The binder covered a patch of helices, loops and strand on an ArsR family transcriptional regulator from Piscirickettsiaceae, a surface where polar side chains lay beside methionine, leucine, proline and valine. The binder itself was an antibody Fv.

Target sequence: MSLDALAQTFKALSEPLRLRIVHLLMQRNSLCVCDLMSILDQGQSTISRHLNYLKQAGLVHHWREGTWMHYALVPEALVPLQAGALQQCLQQLPELAADQEALAAYESTPRQCGRTASA

Starting design: VH: QVQLVQSGAEVKKPGASVKVSCKAFGYTFTYYNIHWVRQAPGQGLEWVGWIDPSNGETNYAQKFQGRVTMTRDTSISTAYMELSRLRSDDTAVYYCARQSGVFGALDIWGQGTMVTVSS VL: DIQMTQSPSSVSASVGDRVTIACRASESISDLLNWYQQRPGKAPQLLIYAANNLQSGVPSRFSGSGSGTDFTLTINSLQPEDFATYYCQQGGTRSLTFGGGTKLEIK

Predicted structure:
């Protein structure tokens, strides 16, 4: 990894909303823009802009499925960050603990981005 | 209640195939990879492979390449593992397990399915 | 493949003892190491993820440490329910690898 690439990574993580997005993506295989809008209570343009920032920094990759773009972390990008230590730090912060609870509550609903949760 | 429920015990002859099912309850099936892990009597845990239920992508341990097929049916939140050309050393308990997030941790395990291969 | 070596293969201990179990990876896996407990006849259960993160519902007497290649699981003040087999597992690659296990027996 180059110095410039590492600097871009830290710059991408310097925004509170992007840290919240990354924290949620650490918890699941992938999430779509619709999931993140609901969990974080943010508008589509805001979520999409921050996800694009993370993508340009190489932290996430994406694909389309149906109406929504899906995003997942690039695991190799997390190695320099000691992702387990980062997760431990993030989960202790009240706002991010609340986000984790919101994710669990969201998954308990019958429908998520047009999908049906398992009974 | 988040859980994985597997199909019942199987007794097979050498050369046959077995297909084990793993039904997910209480969470969104496509958000998590499903792994298969086996344990021969008195032995340790051996990773067989994983499937991404969202797109059907698989990754198999080299030892099982060519003999294992993992599939899923998202309409009933069920993953399957089929192992062909069975030998006596395939006798084991086969577990399915859910991957929680990016760390490769398996947070929910099925109850296990005993597969016995004997002549 | 990344090889995972656990030591010791078995340990005898008494209720109330402090026990440590070691796990070594053949190459660096950062902090992407997970620990499991398996009681006889039961499925494994996740204890610790990413070296030192305690899984929800796991007692605080369990702790993990390490990064790179060398990792430790510590159980403080053993309870009767802690006599089980313990496995480490690397999550640093798309293909998972388990350690050979450490059987913790009542002395």
């Amino acid at each position: 990894m180059s110095l410039d690439a590492l600097a871009q990574t830290f710059k991408a993580l310097s925004e509170p909303l992007r840290l919240r997005i990354v924290h949620l993506l650490m918890q699941r295989n992938s999430l779509c823009v619709c999931d993140l809008m609901s969990i974080l209570d943010q508008g589509q343009s805001t979520i999409s802009r921050h996800l694009n920032y993370l993508k340009q920094a190489g932290l996430v990759h994406h694909w389309r499925e149906g109406t929504w773009m899906h995003y997942a972390l690039v695991p190799e990008a997390l190695v320099p960050l000691q992702a387990g230590a980062l997760q431990q730090c993030l989960q202790q912060l009240p706002e991010l603990a609340a986000d984790q609870e919101a994710l669990a509550a969201y998954e308990s609903t019958p429908r998520q981005c047009g999908r049906t949760a398992s009974a | 209640q988040v859980q994985l429920v597997q199909s019942g015990a199987e007794v097979k002859k050498p050369g046959a195939s077995v297909k084990v099912s793993c039904k997910a309850f209480g969470y969104t099936f496509t958000y998590y990879n499903i792994h298969w892990v086996r344990q021969a009597p008195g032995q340790g845990l051996e990773w067989v492979g994983w499937i991404d239920p969202s797109n059907g992508e698989t990754n198999y341990a080299q030892k099982f390449q060519g003999r294992v097929t993992m599939t899923r049916d998202t309409s009933i939140s069920t993953a399957y593992m089929e192992l062909s050309r069975l030998r006596s050393d395939d006798t084991a308990v086969y577990y399915c397990a859910r991957q929680s997030g990016v760390f490769g941790a398996l947070d929910i395990w099925g109850q296990g399915t005993m597969v016995t291969v004997s002549s | 493949d990344i090889q995972m070596t656990q030591s010791p293969s078995s340990v005898s201990a008494s209720v109330g003892d402090r026990v440590t179990i070691a796990c070594r990876a053949s190459e660096s896996i950062s902090d992407l190491l997970n620990w499991y407990q398996q009681r006889p006849g039961k499925a494994p259960q996740l204890l610790i993820y990413a070296a030192n993160n305690l899984q929800s519902g796991v007692p605080s007497r369990f702790s993990g440490s390490g990064s790179g290649t060398d990792f430790t699981l510590t159980i403080n003040s053993l309870q009767p329910e802690d006599f089980a087999t313990y496995y480490c597992q690397q999550g640093g690659t798309r293909s998972l690898t388990f350690g050979g296990g450490t059987k913790l027996e009542i002395k």

All structures and changes in binding described here were predicted, not measured. Binder residues carry the label HC (heavy chain) or LC (light chain), and unlabelled residues belong to the target. Numbering runs sequentially along each chain. Each variant was compared with its parent, the best design up to that point.

HC tyrosine 31 to histidine was a predicted improvement. Both rings rested against the target's Arg28, Leu31 and Glu107 and hydrogen-bonded to Asp35, while the backbone paired with Asn29. Histidine added a hydrogen bond to Glu107, suggesting that its ring nitrogens suited this acidic neighbourhood. The variant became the parent.

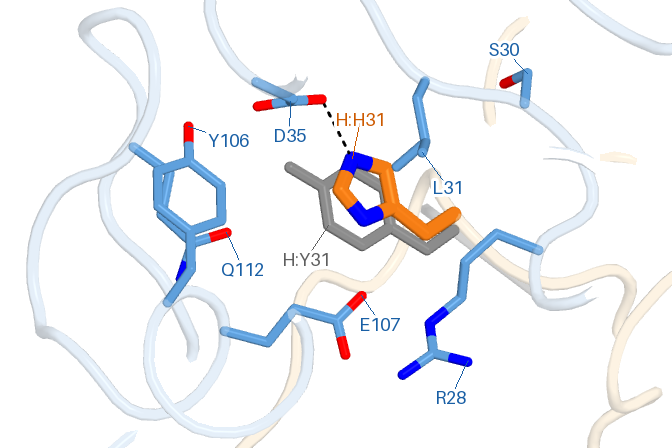
HC tyrosine 31 (gray) to histidine (orange), with target residues including Arg28, Asp35 and Glu107 in blue. Only one of the repeated predictions is pictured each time, with dashes for its possible hydrogen bonds; the text counts only contacts that most of the models share.

Incorporating HC glycine 101 to aspartate with LC asparagine 53 to histidine was predicted to reduce affinity. The aspartate lost glycine's backbone hydrogen bond to Gln27, whereas the histidine stayed against Gln88 and gained a bond to it. Neither replacement could be blamed alone, and neither was kept.

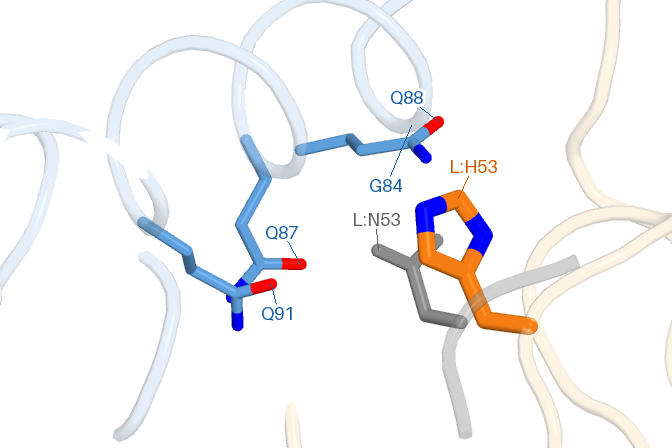
LC asparagine 53 to histidine, near target Gly84 and Gln88.

Computed for LC asparagine 53 to arginine: essentially unaltered binding. Arginine preserved the contact with Gln88 and added hydrogen bonds to that residue and the Gly84 backbone. Such bonds may only have repaid the cost of displacing water and ordering a long side chain. The parent stayed.

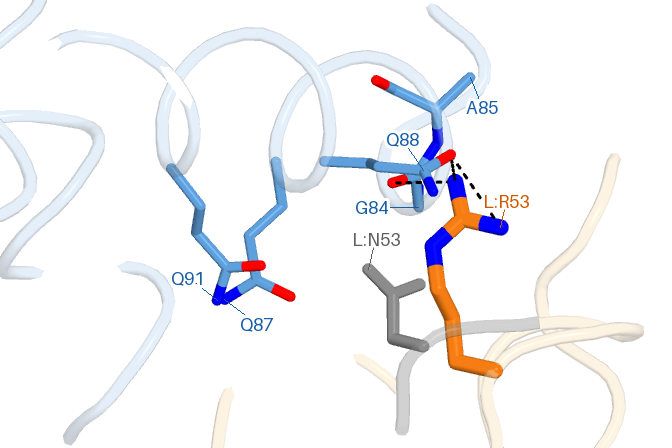
LC asparagine 53 to arginine, beside target Gly84, Ala85 and Gln88.

With HC glycine 101 to arginine, the binder was expected to bind much as before. The backbone bond to Gln27 disappeared, arginine only grazed Met26, Gln27 and Gln87, and HC Phe103 left Met26. The contacts did not explain why these losses were tolerated. Glycine was retained.

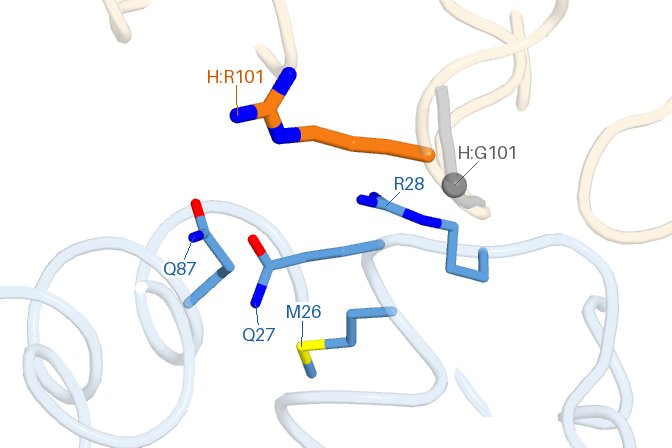
HC glycine 101 to arginine, with target Met26, Gln27 and Gln87.

LC glycine 92 to leucine was modelled as an improvement. Glycine had made no lasting contact from this CDR-L3 position, while leucine just reached Val79, and HC Thr28 settled against Glu107. Covering a little more nonpolar surface may have helped. Leucine was carried forward.

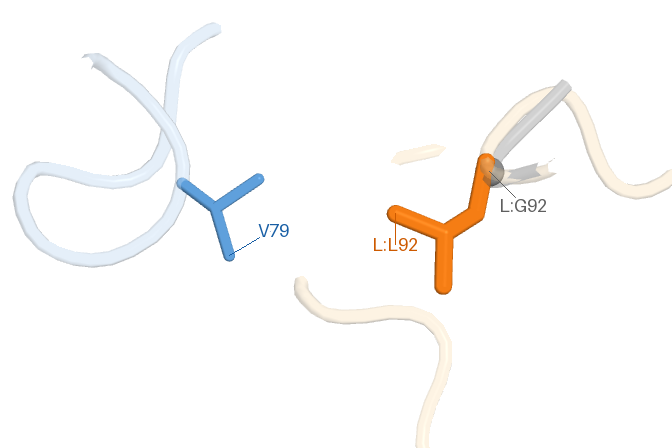
LC glycine 92 to leucine, near target Val79.

Introducing HC tyrosine 32 to arginine was predicted to lower affinity. Tyrosine had both leaned on Arg28 and hydrogen-bonded to it. Arginine kept the contact but exchanged the bond for a close approach of positive charges, which probably repelled each other. Tyrosine stayed.

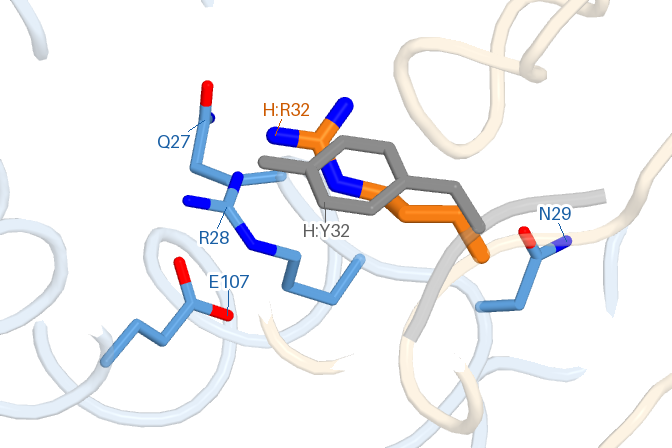
HC tyrosine 32 to arginine, with target Arg28 and Glu107.

The computed result for HC valine 102 to isoleucine was about the same binding. Either residue paired its backbone with Met26 and nestled against Met26 and Leu73. The extra carbon found no new partner, so valine apparently sufficed, and it was kept.

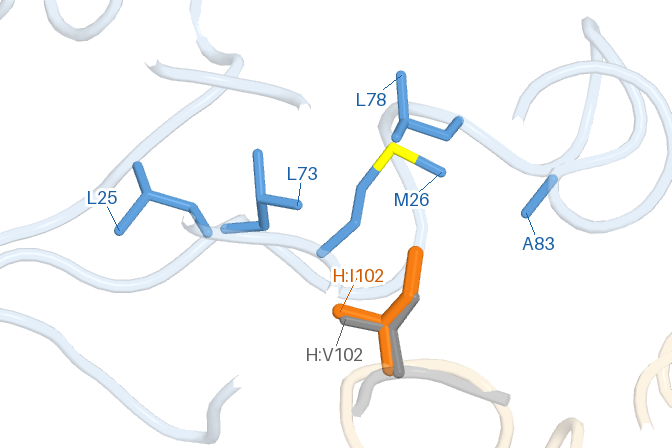
HC valine 102 to isoleucine, among target Met26, Leu73 and Leu78.

Carrying LC aspartate 31 to threonine, the binder was predicted to bind less readily. Aspartate had lain against Gln82 and hydrogen-bonded to the backbone of Gly84 and Ala85, whereas threonine merely brushed Gly84. These target residues sit at the start of a helix, where free backbone NH groups often welcome a carboxylate. Losing that match probably outweighed new contacts elsewhere with Leu78 and Gly84. The parent was unchanged.

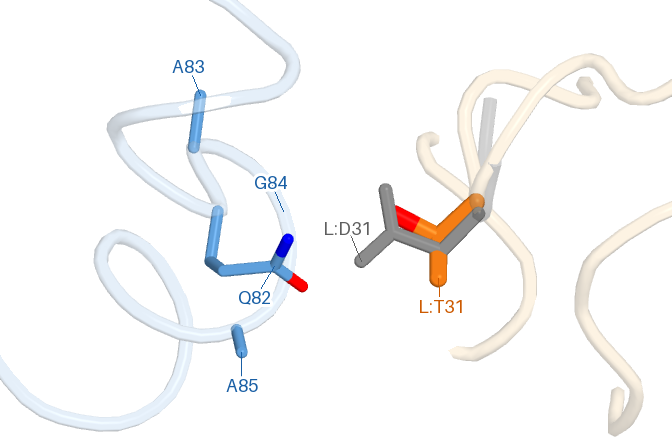
LC aspartate 31 to threonine, beside target Gln82, Gly84 and Ala85.

HC histidine 31 to threonine together with LC aspartate 31 to threonine was a large predicted impairment. The HC threonine kept a backbone hydrogen bond to Asn29 but lost the ring's contacts with Arg28, Leu31, Glu107 and Arg115. The LC threonine again missed the helix backbone bonds, and the binder shifted on the target. Since the LC replacement alone had cost less, removing histidine probably added to the damage. Both were dropped.

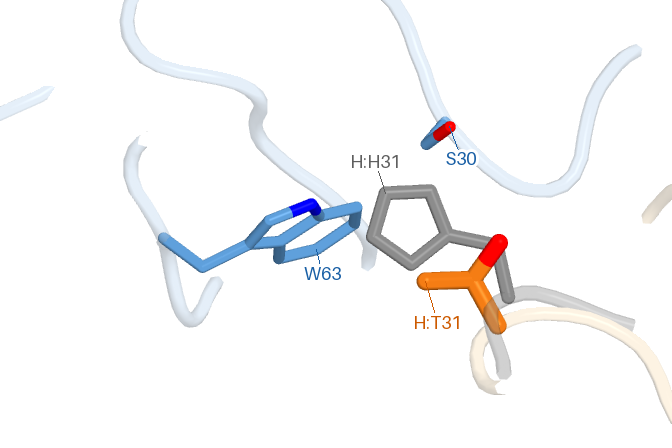
HC histidine 31 to threonine, with the parent laid onto the new pose, near target Ser30 and Trp63.

Incorporating LC aspartate 31 to histidine was predicted to reduce affinity sharply. The bonds to Gly84 and Ala85 vanished, leaving a faint contact with Gln82, and LC Asn53 also lost its bond to Gly84. A bulkier, mostly neutral ring seemed a poor substitute for the carboxylate, which remained in the parent.

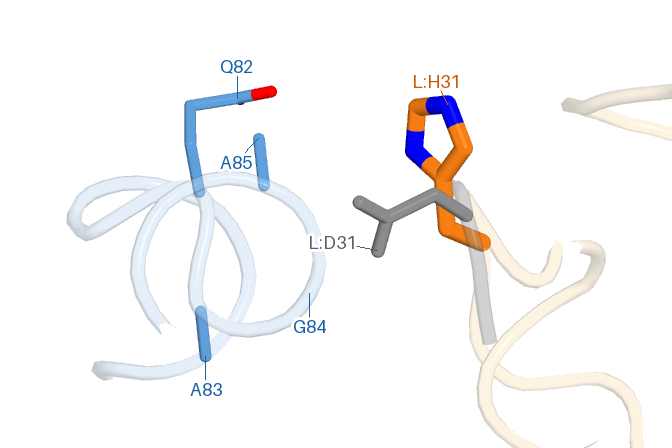
LC aspartate 31 to histidine, with target Gln82 through Ala85.

Computed for HC glycine 101 to alanine: weaker binding. Alanine rested against Arg28 but gave up the backbone bond to Gln27. Arginine had lost the same bond without penalty, so that loss alone could not explain the result. Alanine was not adopted.

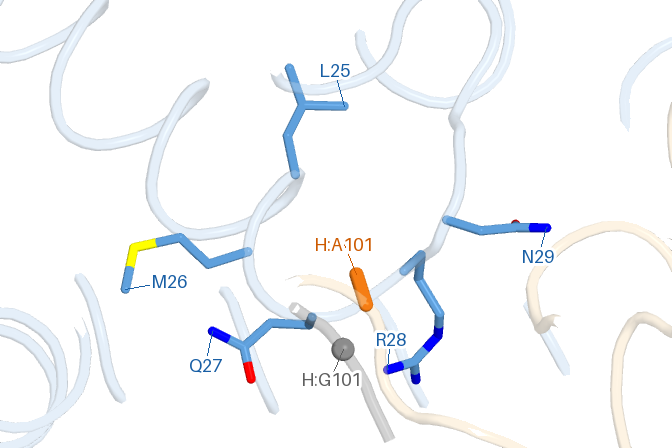
HC glycine 101 to alanine, near target Gln27 and Arg28.

With LC serine 30 to proline and LC asparagine 53 to tyrosine, the binder was expected to bind less readily. Proline sat more firmly on Val79 than serine had. Tyrosine lay against Gly84 and Gln88 and bonded to the backbone of Ala85 instead of Gly84. Among other changes, LC Asp31 lost its own bond to Ala85, a possible cost that could not be assigned to either replacement. The parent stood.

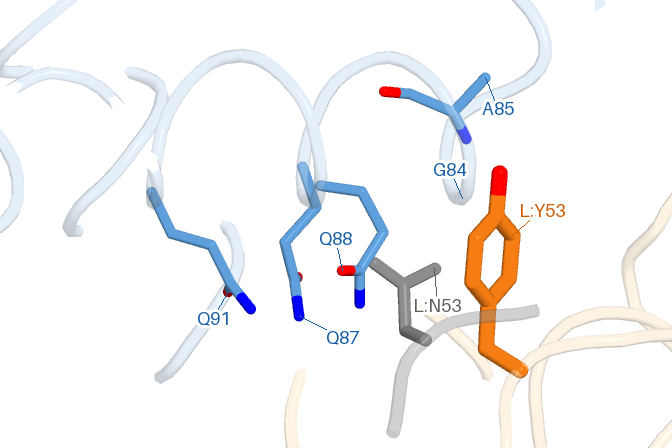
LC asparagine 53 to tyrosine, beside target Gly84, Ala85 and Gln88.

HC aspartate 52 to asparagine was a predicted improvement. This CDR-H2 position traded a hydrogen bond to Asn29 for a light touch on Trp63. However, HC Ser54 gained a bond to Trp63, HC His31 bonded to Asp35, and HC Asn33 closed against Asn29. Although some other contacts lapsed, removing the charge may have let the neighbours fit better. This variant became the parent.

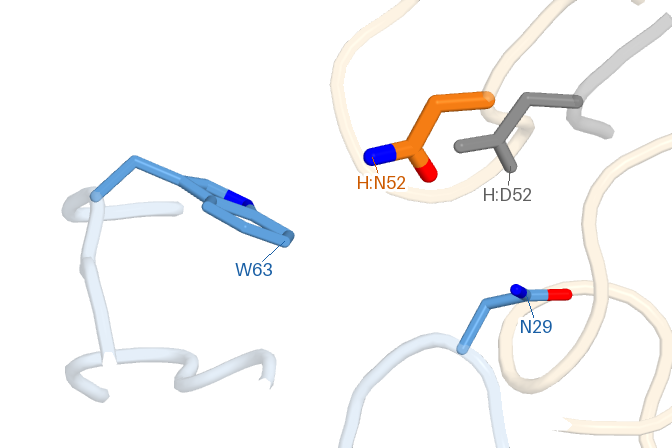
HC aspartate 52 to asparagine, with target Asn29 and Trp63.

Combining HC glycine 101 to leucine with LC leucine 92 to phenylalanine was predicted to cut affinity greatly. The new side chains made firmer contact with Gln27 and Val79, respectively, but HC Asn33 left Asn29, HC Ser54 lost its bond to Trp63, and HC Val102 left Leu78. Bulk at either site may have disturbed the surrounding fit. The pair was set aside.

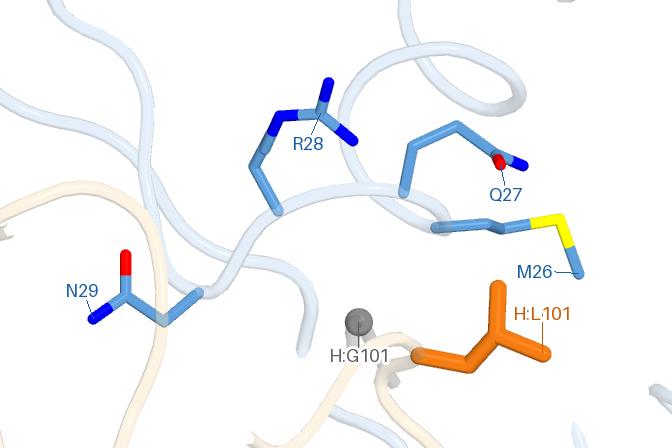
HC glycine 101 to leucine, near target Met26 through Asn29.

Tighter binding was computed for HC threonine 30 to asparagine with LC leucine 32 to phenylalanine. Asparagine skimmed Ser30, as threonine had, and also Arg115. Where leucine had grazed Ala83, phenylalanine lay against Pro75, and LC Leu92 drew onto Pro75 and Val79. Better nonpolar packing may have offset losses that included the bond from LC Asp31 to Ala85, though neither replacement was tested alone. Both were carried forward.

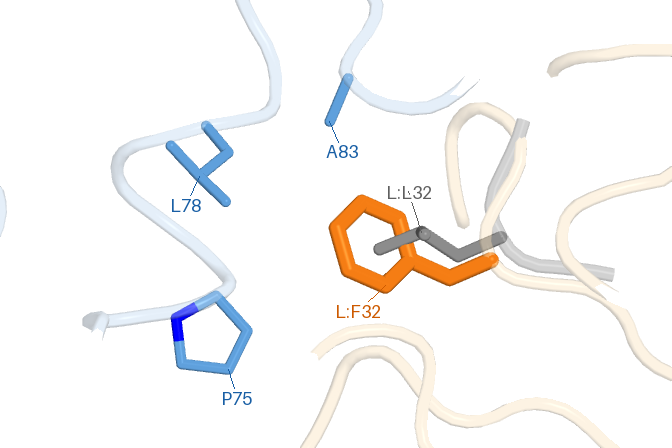
LC leucine 32 to phenylalanine, among target Pro75, Leu78 and Ala83.

Bearing LC aspartate 31 to tryptophan, the binder was predicted to bind less readily. Tryptophan spread over Gln82, Gly84 and Ala85 and hydrogen-bonded to Gln82, but lacked aspartate's bond to the Gly84 backbone. Broader contact apparently did not make up for the missing carboxylate, and aspartate stayed.

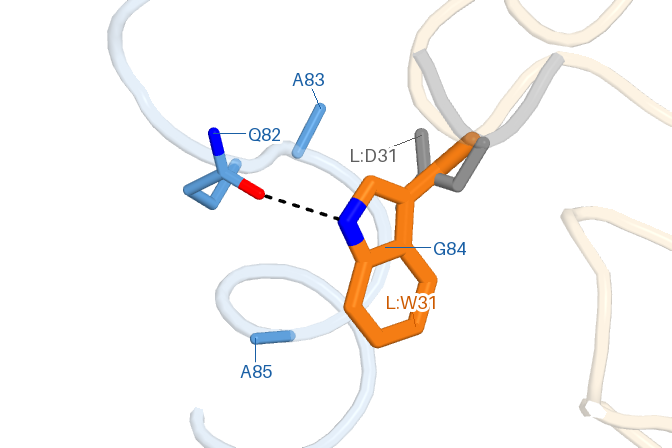
LC aspartate 31 to tryptophan, beside target Gln82, Gly84 and Ala85.

The best design overall combined HC threonine 30 to asparagine, HC tyrosine 31 to histidine, HC aspartate 52 to asparagine, LC leucine 32 to phenylalanine and LC glycine 92 to leucine. Its predicted binding was far better than that of the starting design, and its interface was modelled with confidence.

Final design: VH: QVQLVQSGAEVKKPGASVKVSCKAFGYTFNHYNIHWVRQAPGQGLEWVGWINPSNGETNYAQKFQGRVTMTRDTSISTAYMELSRLRSDDTAVYYCARQSGVFGALDIWGQGTMVTVSS VL: DIQMTQSPSSVSASVGDRVTIACRASESISDFLNWYQQRPGKAPQLLIYAANNLQSGVPSRFSGSGSGTDFTLTINSLQPEDFATYYCQQGLTRSLTFGGGTKLEIK

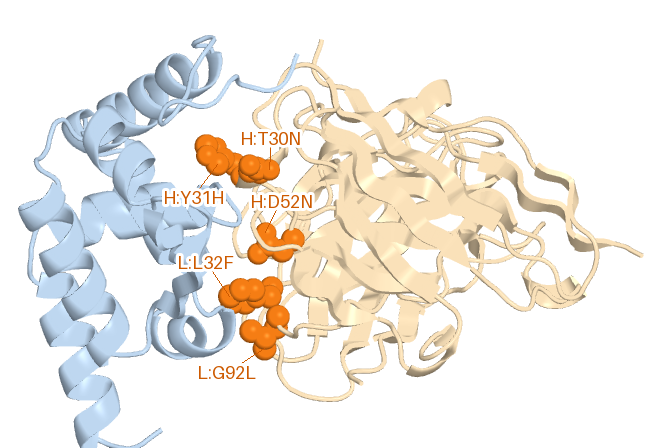
The final complex, with the target pale blue, the binder pale orange and the side chains that differ from the start as orange spheres.

Against this target, the predictions favored histidine at HC 31, bonding to Asp35 and Glu107, and tyrosine at HC 32 against Arg28. They favored aspartate at LC 31, facing the helix backbone at Gly84, and neutral asparagine over aspartate at HC 52. Nonpolar side chains carried much of the rest: HC Val102 and HC Phe103 lay on Met26 and its surroundings, with isoleucine about as good at HC 102, while LC Leu92 covered Pro75 and Val79. LC Phe32 also met Pro75, although it was favored only in company with HC Asn30.

The predictions argued against a positive charge at HC 32, against giving up the LC 31 carboxylate, and probably against shrinking HC 31 to threonine. Glycine remained the safest choice at HC 101, where only arginine matched it. Extra hydrogen bonds from LC 53 brought no predicted gain, so a new contact was best judged alongside what happened to the contacts around it.